An arginine on a short helix of CymR, an HTH-type transcriptional regulator from Planctomycetia, stands out at this site: the starting antibody Fv meets it with a salt bridge, a hydrogen bond and nonpolar packing. All structures and binding outcomes here are computed, not measured.

Target: MTVSAKTEYACIAMIQLAARYESGQPARLREIVEAQGIPQPFLVQIMAQLKAAGLVLTSRGAAGGYRLAYAPDRISLADIFQVIEGSGDQTESNLQKPTPATEALCGVWGQICQARTKILEEVTLANLAARVAEQPDEMFYI

Starting design: VH: QITLKESGPTLVKPTQTLTLTCTFSGFSKSGVVVEESWIRQPPGKALEWLASISKNDVKSYNPSLKSRLTVTKDTSKNQVVLTMTNMDPVDTATYYCAREERLSFKYWGQGTLVTVSS VL: DIQMTQSPSSLSTSVGDRVTITCRASQDIFDVLAWYQQKPGKAPKLLIYFVTTLQSGVASRFSGSGSGTDFTFTISSLQPEDVATYFCQQNFMGIVTFGQGTKLEIK

The two are predicted to dock like this:
Amino acid sequence: MTVSAKTEYACIAMIQLAARYESGQPARLREIVEAQGIPQPFLVQIMAQLKAAGLVLTSRGAAGGYRLAYAPDRISLADIFQVIEGSGDQTESNLQKPTPATEALCGVWGQICQARTKILEEVTLANLAARVAEQPDEMFYI
Amino acid sequence: QITLKESGPTLVKPTQTLTLTCTFSGFSKSGVVVEESWIRQPPGKALEWLASISKNDVKSYNPSLKSRLTVTKDTSKNQVVLTMTNMDPVDTATYYCAREERLSFKYWGQGTLVTVSS
Amino acid sequence: DIQMTQSPSSLSTSVGDRVTITCRASQDIFDVLAWYQQKPGKAPKLLIYFVTTLQSGVASRFSGSGSGTDFTFTISSLQPEDVATYFCQQNFMGIVTFGQGTKLEIK
């Protein structure tokens, strides 16, 4: 199971918004593009989806931009994944007729999906922002 | 289907502690931040938000009342409990539990009137 | 706290009329603005969230507009069942405040 580029970009953008949440200052689209290297067309689409889901707020004008709708400790990776990818992956057999072998294998894939979901639900933007703050090797708010 | 119901005393005396329980059905859904909240309304007056609790047990309180409020959650019983200390006649109100989605209160309980009187 | 000021405090008008209620925030609330209808003895009912988005099952005669600090709620053609008190609500930065309400009556 791989993470799509769009989902990765969404998570990275949201981590950046989490890092500045306490300042109250919105981030402009260009600031996120320049800091993270996310292609602007992807970021525009991502922000529209996150706003529609109520995870991101926008404001207009010269002081406008994007900010988290909720404090970072209230937004999980599962929330972001759901918005960008939709429902979690269901691992169904590619065969039309299930057999004892397909049922046994689908059972294992079900366990993998449950474990993935649990991790995504437990990891918050606050957790990730804290990990980023522990790594001074990144260009951090020029 | 999400339903919410408030329970607890309808009459308390001044200085007593009020404990209200909200019993709800329904589960948090990924992609939509969901919070359980307490909101009160004195007779004929505006709504006043009291407290909220997230699926990750993160709590928030009305700053003017924070020292008197505690919100807790028992996921095994689908309950959210509000405790409000040092009740006064001005705290007489209908107390609602509500579920917040997309930063607004989409689902409400029927409310319970709590009267604070000697 | 962000103060929400509603105007007018009460309004009496005729069936079929256009109704306008305004709500002003004391600071920018990033369009985190909802409108509620409350009938006597009932819990509030969500009508509109994010300024303009109509909640599912809400009649299309209800609408919202505005941005920044100034917001407007409109009933395009008042119906008898619309007699209620209407509240705005903001939820910016996790602290919720409500407007004081507008009591709407017919006549």

Binder residues are marked HC (heavy chain) or LC (light chain) and numbered sequentially along each chain; unmarked residues belong to CymR. Initially, the HC covers that arginine, Arg74, along with Tyr70 and Asp79, while the LC lies over the strand residues Leu57, Ser59 and Arg67. Each variant is built on and compared with the working design, the best so far.

## Variant 1: HC 33 and 58

For the variant with HC Val33 to Phe and HC Val58 to Phe, predicted affinity declines sharply. HC Val33 rests against Tyr70, and HC Val58 against Asp73 and Arg74. The variant cannot be placed reliably on the target, so crowding by one or both rings is only an inference. Both valines stay.

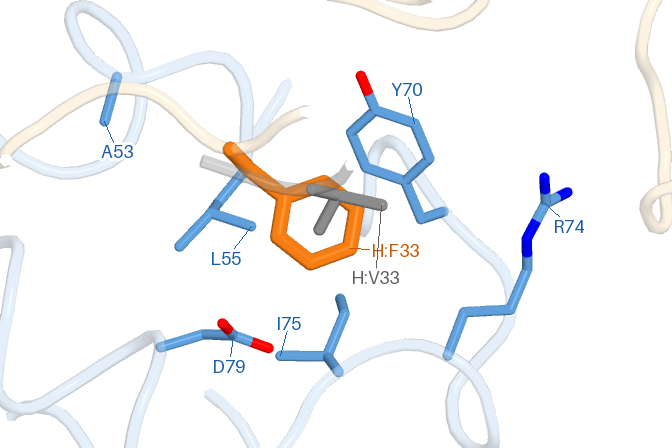
HC Val33 to Phe, with the old side chain gray, the new one orange, and target residues including Tyr70, Arg74 and Asp79 blue. The close-ups each come from a single predicted structure, whose polar contacts are dashed; only those that persist from model to model count as bonds in the text.

## Variant 2: HC 30 and 31

For this binder, HC Ser30 to Arg with HC Gly31 to Glu is predicted to be binding-neutral. The original residues only graze the helix around Gln82, and neither charged replacement finds a lasting partner. Elsewhere, HC Arg102 gains packing against Ala53 while HC Glu100 loses its hydrogen bond to Tyr70. Neither substitution is kept.

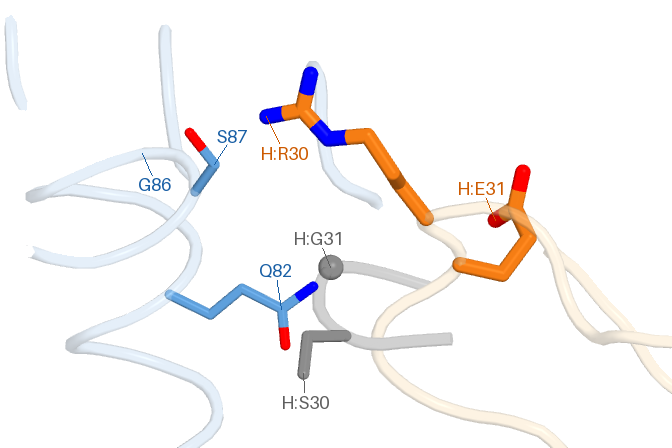
HC Ser30 to Arg and HC Gly31 to Glu near Gln82, Gly86 and Ser87, with the old binder overlaid on the new pose.

## Variant 3: HC 102 and LC 30

In the modelling, HC Arg102 to Glu with LC Phe30 to Leu appears to compromise binding severely. HC Arg102 hydrogen-bonds to the Ala52 backbone, and LC Phe30 covers Pro26, Leu57, Ser59 and Arg67. Glutamate cannot donate such a bond and leucine offers less surface, but with no dependable model of the complex, either could be responsible. The working design is unchanged.

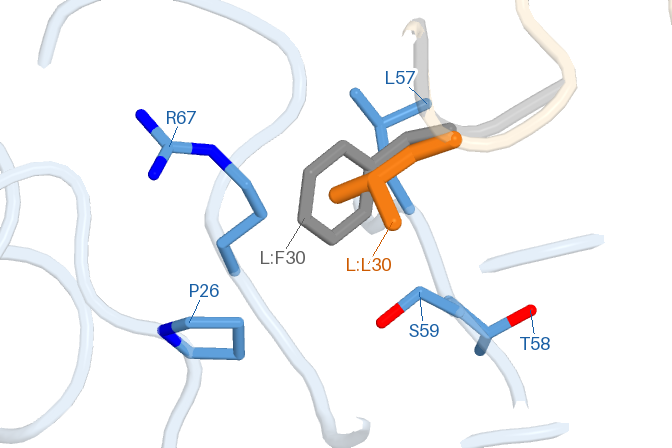
LC Phe30 to Leu, overlaid on the earlier pose beside Pro26, Leu57, Ser59 and Arg67.

## Variant 4: HC 32 and 100

HC Val32 to Pro with HC Glu100 to Val is computed to give tighter binding. Where the valine at HC 32 only brushes Asp79, proline nestles against Leu55, Asp79 and Val83. Neighbouring HC Val33 gains contact with Ile75 and a backbone hydrogen bond to Asp79, while HC 100 lets go of Tyr70. Proline may shape the loop to fit the helix, although the two effects cannot be separated. Both substitutions enter the working design.

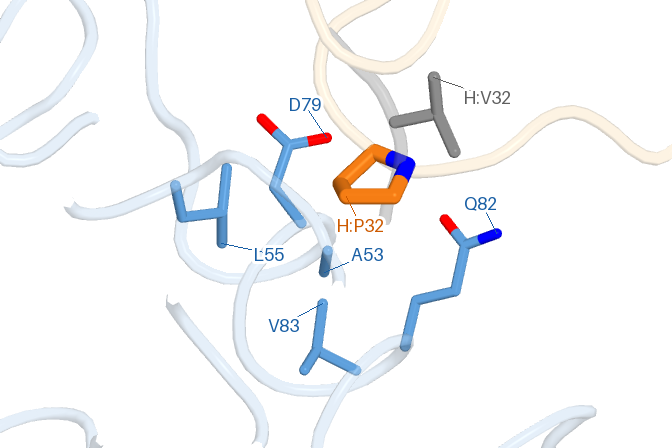
HC Val32 to Pro beside Leu55, Asp79 and Val83.

## Variant 5: HC 33 and 60

As a result of HC Val33 to Arg and HC Ser60 to Trp, much predicted affinity is lost. The new arginine forms a salt bridge with Asp79, but gives up the valine's packing against Leu55 and Ile75 and brings positive charge close to Arg74. The tryptophan leans on Arg74 without the serine's hydrogen bond, and HC Pro32 loses Leu55 and Asp79. Repulsion and disturbed packing probably outweigh the salt bridge. The pair is dropped.

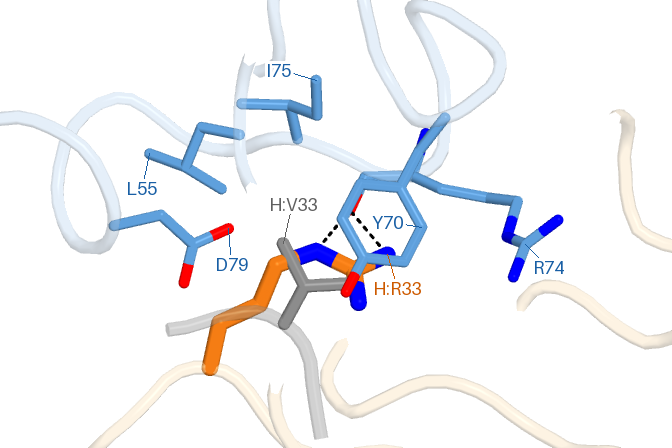
HC Val33 to Arg among Leu55, Tyr70, Arg74, Ile75 and Asp79.

## Variant 6: HC 35 and 103

If HC Glu35 to Trp and HC Leu103 to Ser are made, the binder is expected to bind far worse. The first removes the acid paired with Arg74, and the second removes a nonpolar side chain lying against Ala69 and Tyr70. Either loss could matter, and no trustworthy pose emerges to distinguish them. Both original residues remain.

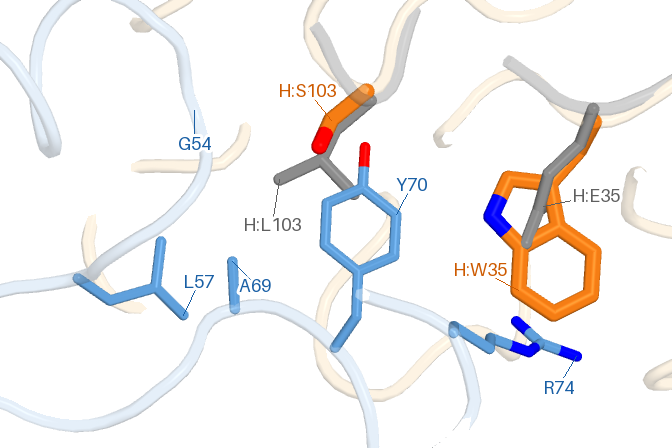
HC Glu35 to Trp and HC Leu103 to Ser, overlaid on the earlier pose near Ala69, Tyr70 and Arg74.

## Variant 7: LC 30 and 50

For the variant with LC Phe30 to Met and LC Phe50 to Asp, predicted affinity holds steady. Methionine keeps the ring's contacts with Leu57, Ser59 and Arg67 and adds Thr58. The aspartate loses touch with Gly54, but HC Arg102 now meets that residue and LC Met93 reaches Arg67, which may compensate. Neither substitution is carried forward.

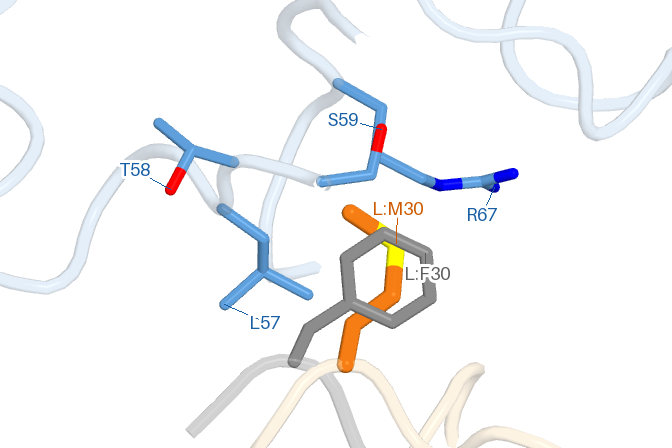
LC Phe30 to Met beside Leu57, Thr58, Ser59 and Arg67.

## Variant 8: HC 56 and 59

For this binder, HC Asn56 to Gln with HC Lys59 to Asp is modelled as binding-neutral. Both original residues skim the surface near Arg74. The longer glutamine hydrogen-bonds to the Glu121 backbone, while the aspartate makes no stable contact. A bond at the rim may add little because water competes for it. The working design stands.

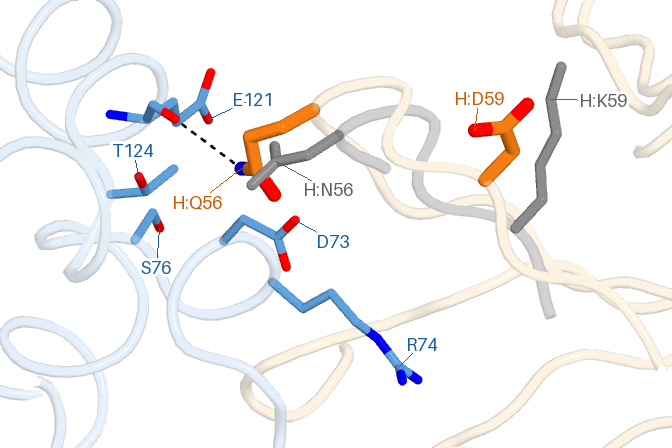
HC Asn56 to Gln and HC Lys59 to Asp near Asp73, Arg74, Glu121 and Thr124.

## Variant 9: LC 30 and 32

In the modelling, LC Phe30 to Trp with LC Val32 to Ala appears to boost binding. The broader indole retains Leu57, Ser59 and Arg67 and extends over Pro26, Thr58, Gly65 and Tyr66. Alanine still touches Leu57, and LC Asp31 gains a salt bridge to Lys51 and a hydrogen bond to Thr58. A large flat ring with a small neighbour plausibly lets the loop settle against the strands. Both substitutions join the working design.

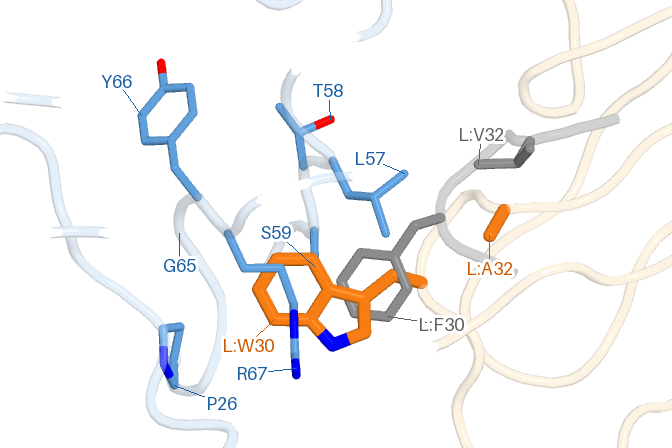
LC Phe30 to Trp and LC Val32 to Ala with Pro26, Leu57, Thr58, Gly65, Tyr66 and Arg67.

## Variant 10: LC 30 and 50

LC Trp30 to Phe with LC Phe50 to Asp is computed to give weaker binding. The smaller ring no longer reaches Pro26, Gly65 or Tyr66, the aspartate leaves Gly54 and Leu57, and HC Val33 loses its hold on Leu55 and Asp79. Since variant 7 tolerates the same aspartate, losing the indole is the likelier cause, though the backgrounds differ. The pair is set aside.

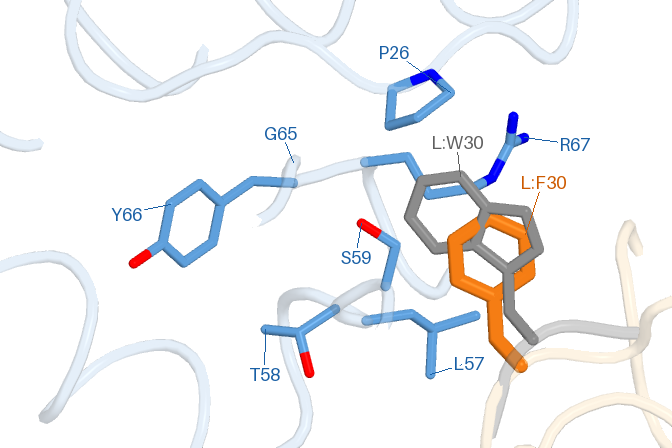
LC Trp30 to Phe with Pro26, Leu57, Gly65, Tyr66 and Arg67.

## Variant 11: HC 56 and LC 50

As a result of HC Asn56 to Glu and LC Phe50 to His, predicted affinity falls steeply. Glutamate replaces a neutral rim residue with a negative charge near Asp79, and HC Ser60 loses its hydrogen bond to Arg74. Histidine makes only glancing contact in place of the phenylalanine's packing against Gly54 and Leu57. Repulsion is a reasonable suspect, since the similarly sized but uncharged glutamine is tolerated in variant 8. Neither substitution is retained.

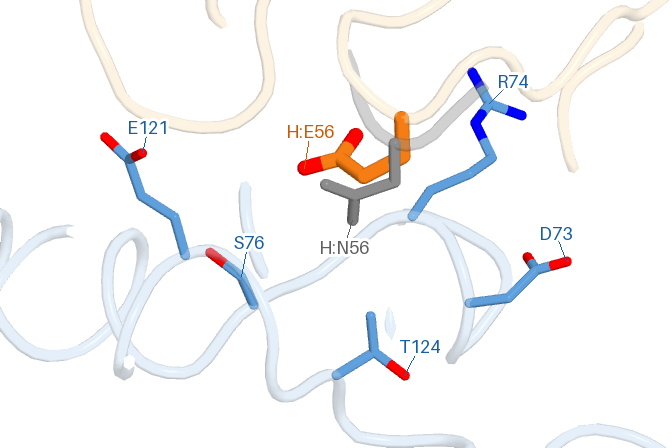
HC Asn56 to Glu near Asp73, Arg74, Ser76 and Glu121.

## Variant 12: HC 32 and LC 30

If HC Pro32 to Val and LC Trp30 to Phe are made, the binder is expected to bind worse. Valine keeps the proline's partners and adds Gln82, so the contacts show no penalty there. Phenylalanine gives up Gly65 and Tyr66. This again suggests that the indole matters, although a loss of loop stiffness may contribute. Proline and tryptophan stay.

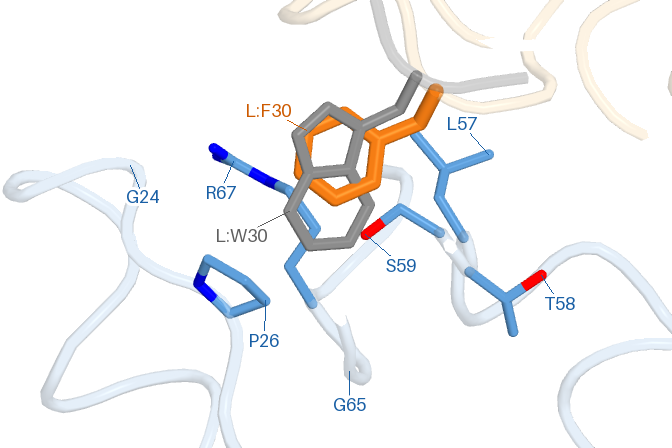
LC Trp30 to Phe beside Pro26, Leu57, Ser59, Gly65 and Arg67.

## Variant 13: HC 31 and 102

For the variant with HC Gly31 to Pro and HC Arg102 to Lys, predicted affinity improves. In the working design, HC Arg102 only skirts the target, whereas lysine hydrogen-bonds to the Ala52 backbone and lies along Ala53 and Gly54. Its amine probably suits the exposed carbonyls at this helix end. The proline makes little contact but may stiffen its loop. HC Asn56 also gains a bond to the Asp73 backbone, while HC Val33 releases Asp79. Both substitutions are adopted, with their shares unresolved.

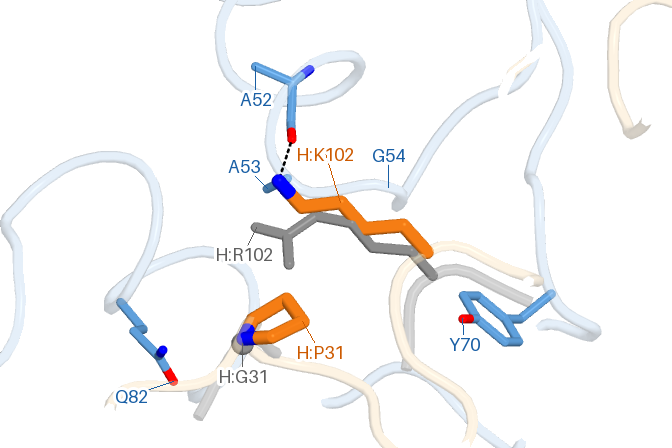
HC Gly31 to Pro and HC Arg102 to Lys with Ala52, Ala53, Gly54 and Gln82.

## Variant 14: HC 60 and LC 32

For this binder, HC Ser60 to Glu with LC Ala32 to Ile is predicted to hinder binding greatly. Glutamate turns the hydrogen bond with Arg74 into a salt bridge and isoleucine still meets Leu57, so the direct contacts do not explain the drop. Extra bulk may shift the binder: HC Lys102 loses Gly54, HC Leu103 loses Leu57 and LC Trp30 loses Gly65, although HC Pro32 and HC Val33 gain contacts. The pair is not kept.

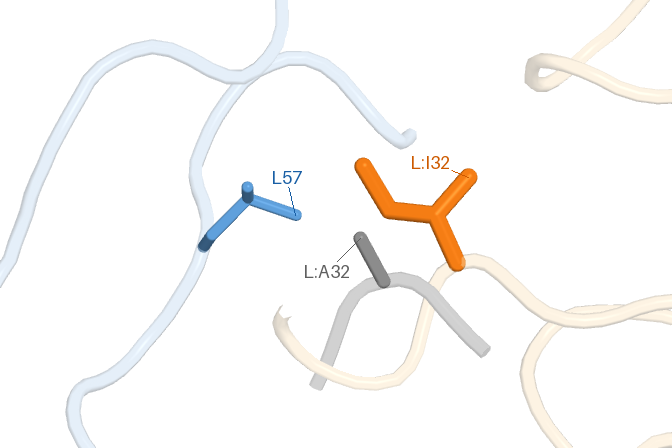
LC Ala32 to Ile beside Leu57.

## What CymR wants from a binder

Variant 13 is the best design overall, with far better predicted binding than the start. It carries HC Gly31 to Pro, HC Val32 to Pro, HC Glu100 to Val, HC Arg102 to Lys, LC Phe30 to Trp and LC Val32 to Ala.

Final design: VH: QITLKESGPTLVKPTQTLTLTCTFSGFSKSPPVVEESWIRQPPGKALEWLASISKNDVKSYNPSLKSRLTVTKDTSKNQVVLTMTNMDPVDTATYYCARVEKLSFKYWGQGTLVTVSS VL: DIQMTQSPSSLSTSVGDRVTITCRASQDIWDALAWYQQKPGKAPKLLIYFVTTLQSGVASRFSGSGSGTDFTFTISSLQPEDVATYFCQQNFMGIVTFGQGTKLEIK

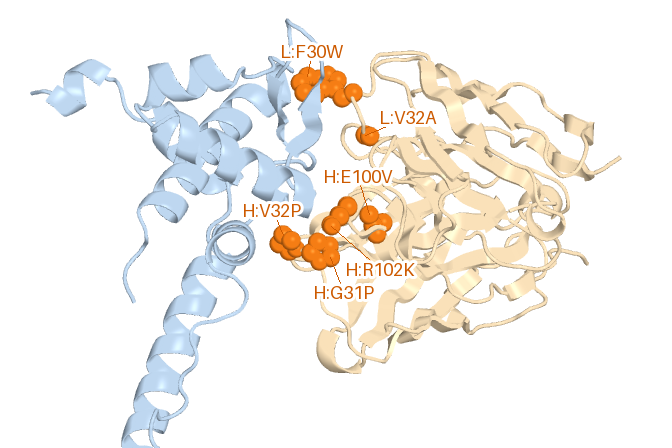
The final complex, with the target pale blue, the binder pale orange and side chains that differ from the start as orange spheres.

Because substitutions come in pairs, preferences at single positions are inferences. Over the strands around Leu57 and Arg67, the predictions favor a broad aromatic at LC 30 and a small residue at LC 32, with LC Asp31 pairing with Lys51. They favor compact nonpolar residues, HC Pro32 and HC Val33, against Leu55, a hydrophobic HC Leu103 on Tyr70, and a donor such as HC Lys102 at the Ala52 backbone. The best-ranked design also holds Arg74 with an acid at HC 35, valine at HC 58 and a small hydroxyl side chain at HC 60, and answers Asp79 with HC Lys55.

The predictions disfavor combinations that add bulk around Arg74 or at LC 32, shrink the LC 30 tryptophan, or place like charges beside Arg74 or Asp79. A new salt bridge is not expected to make up for disturbed packing.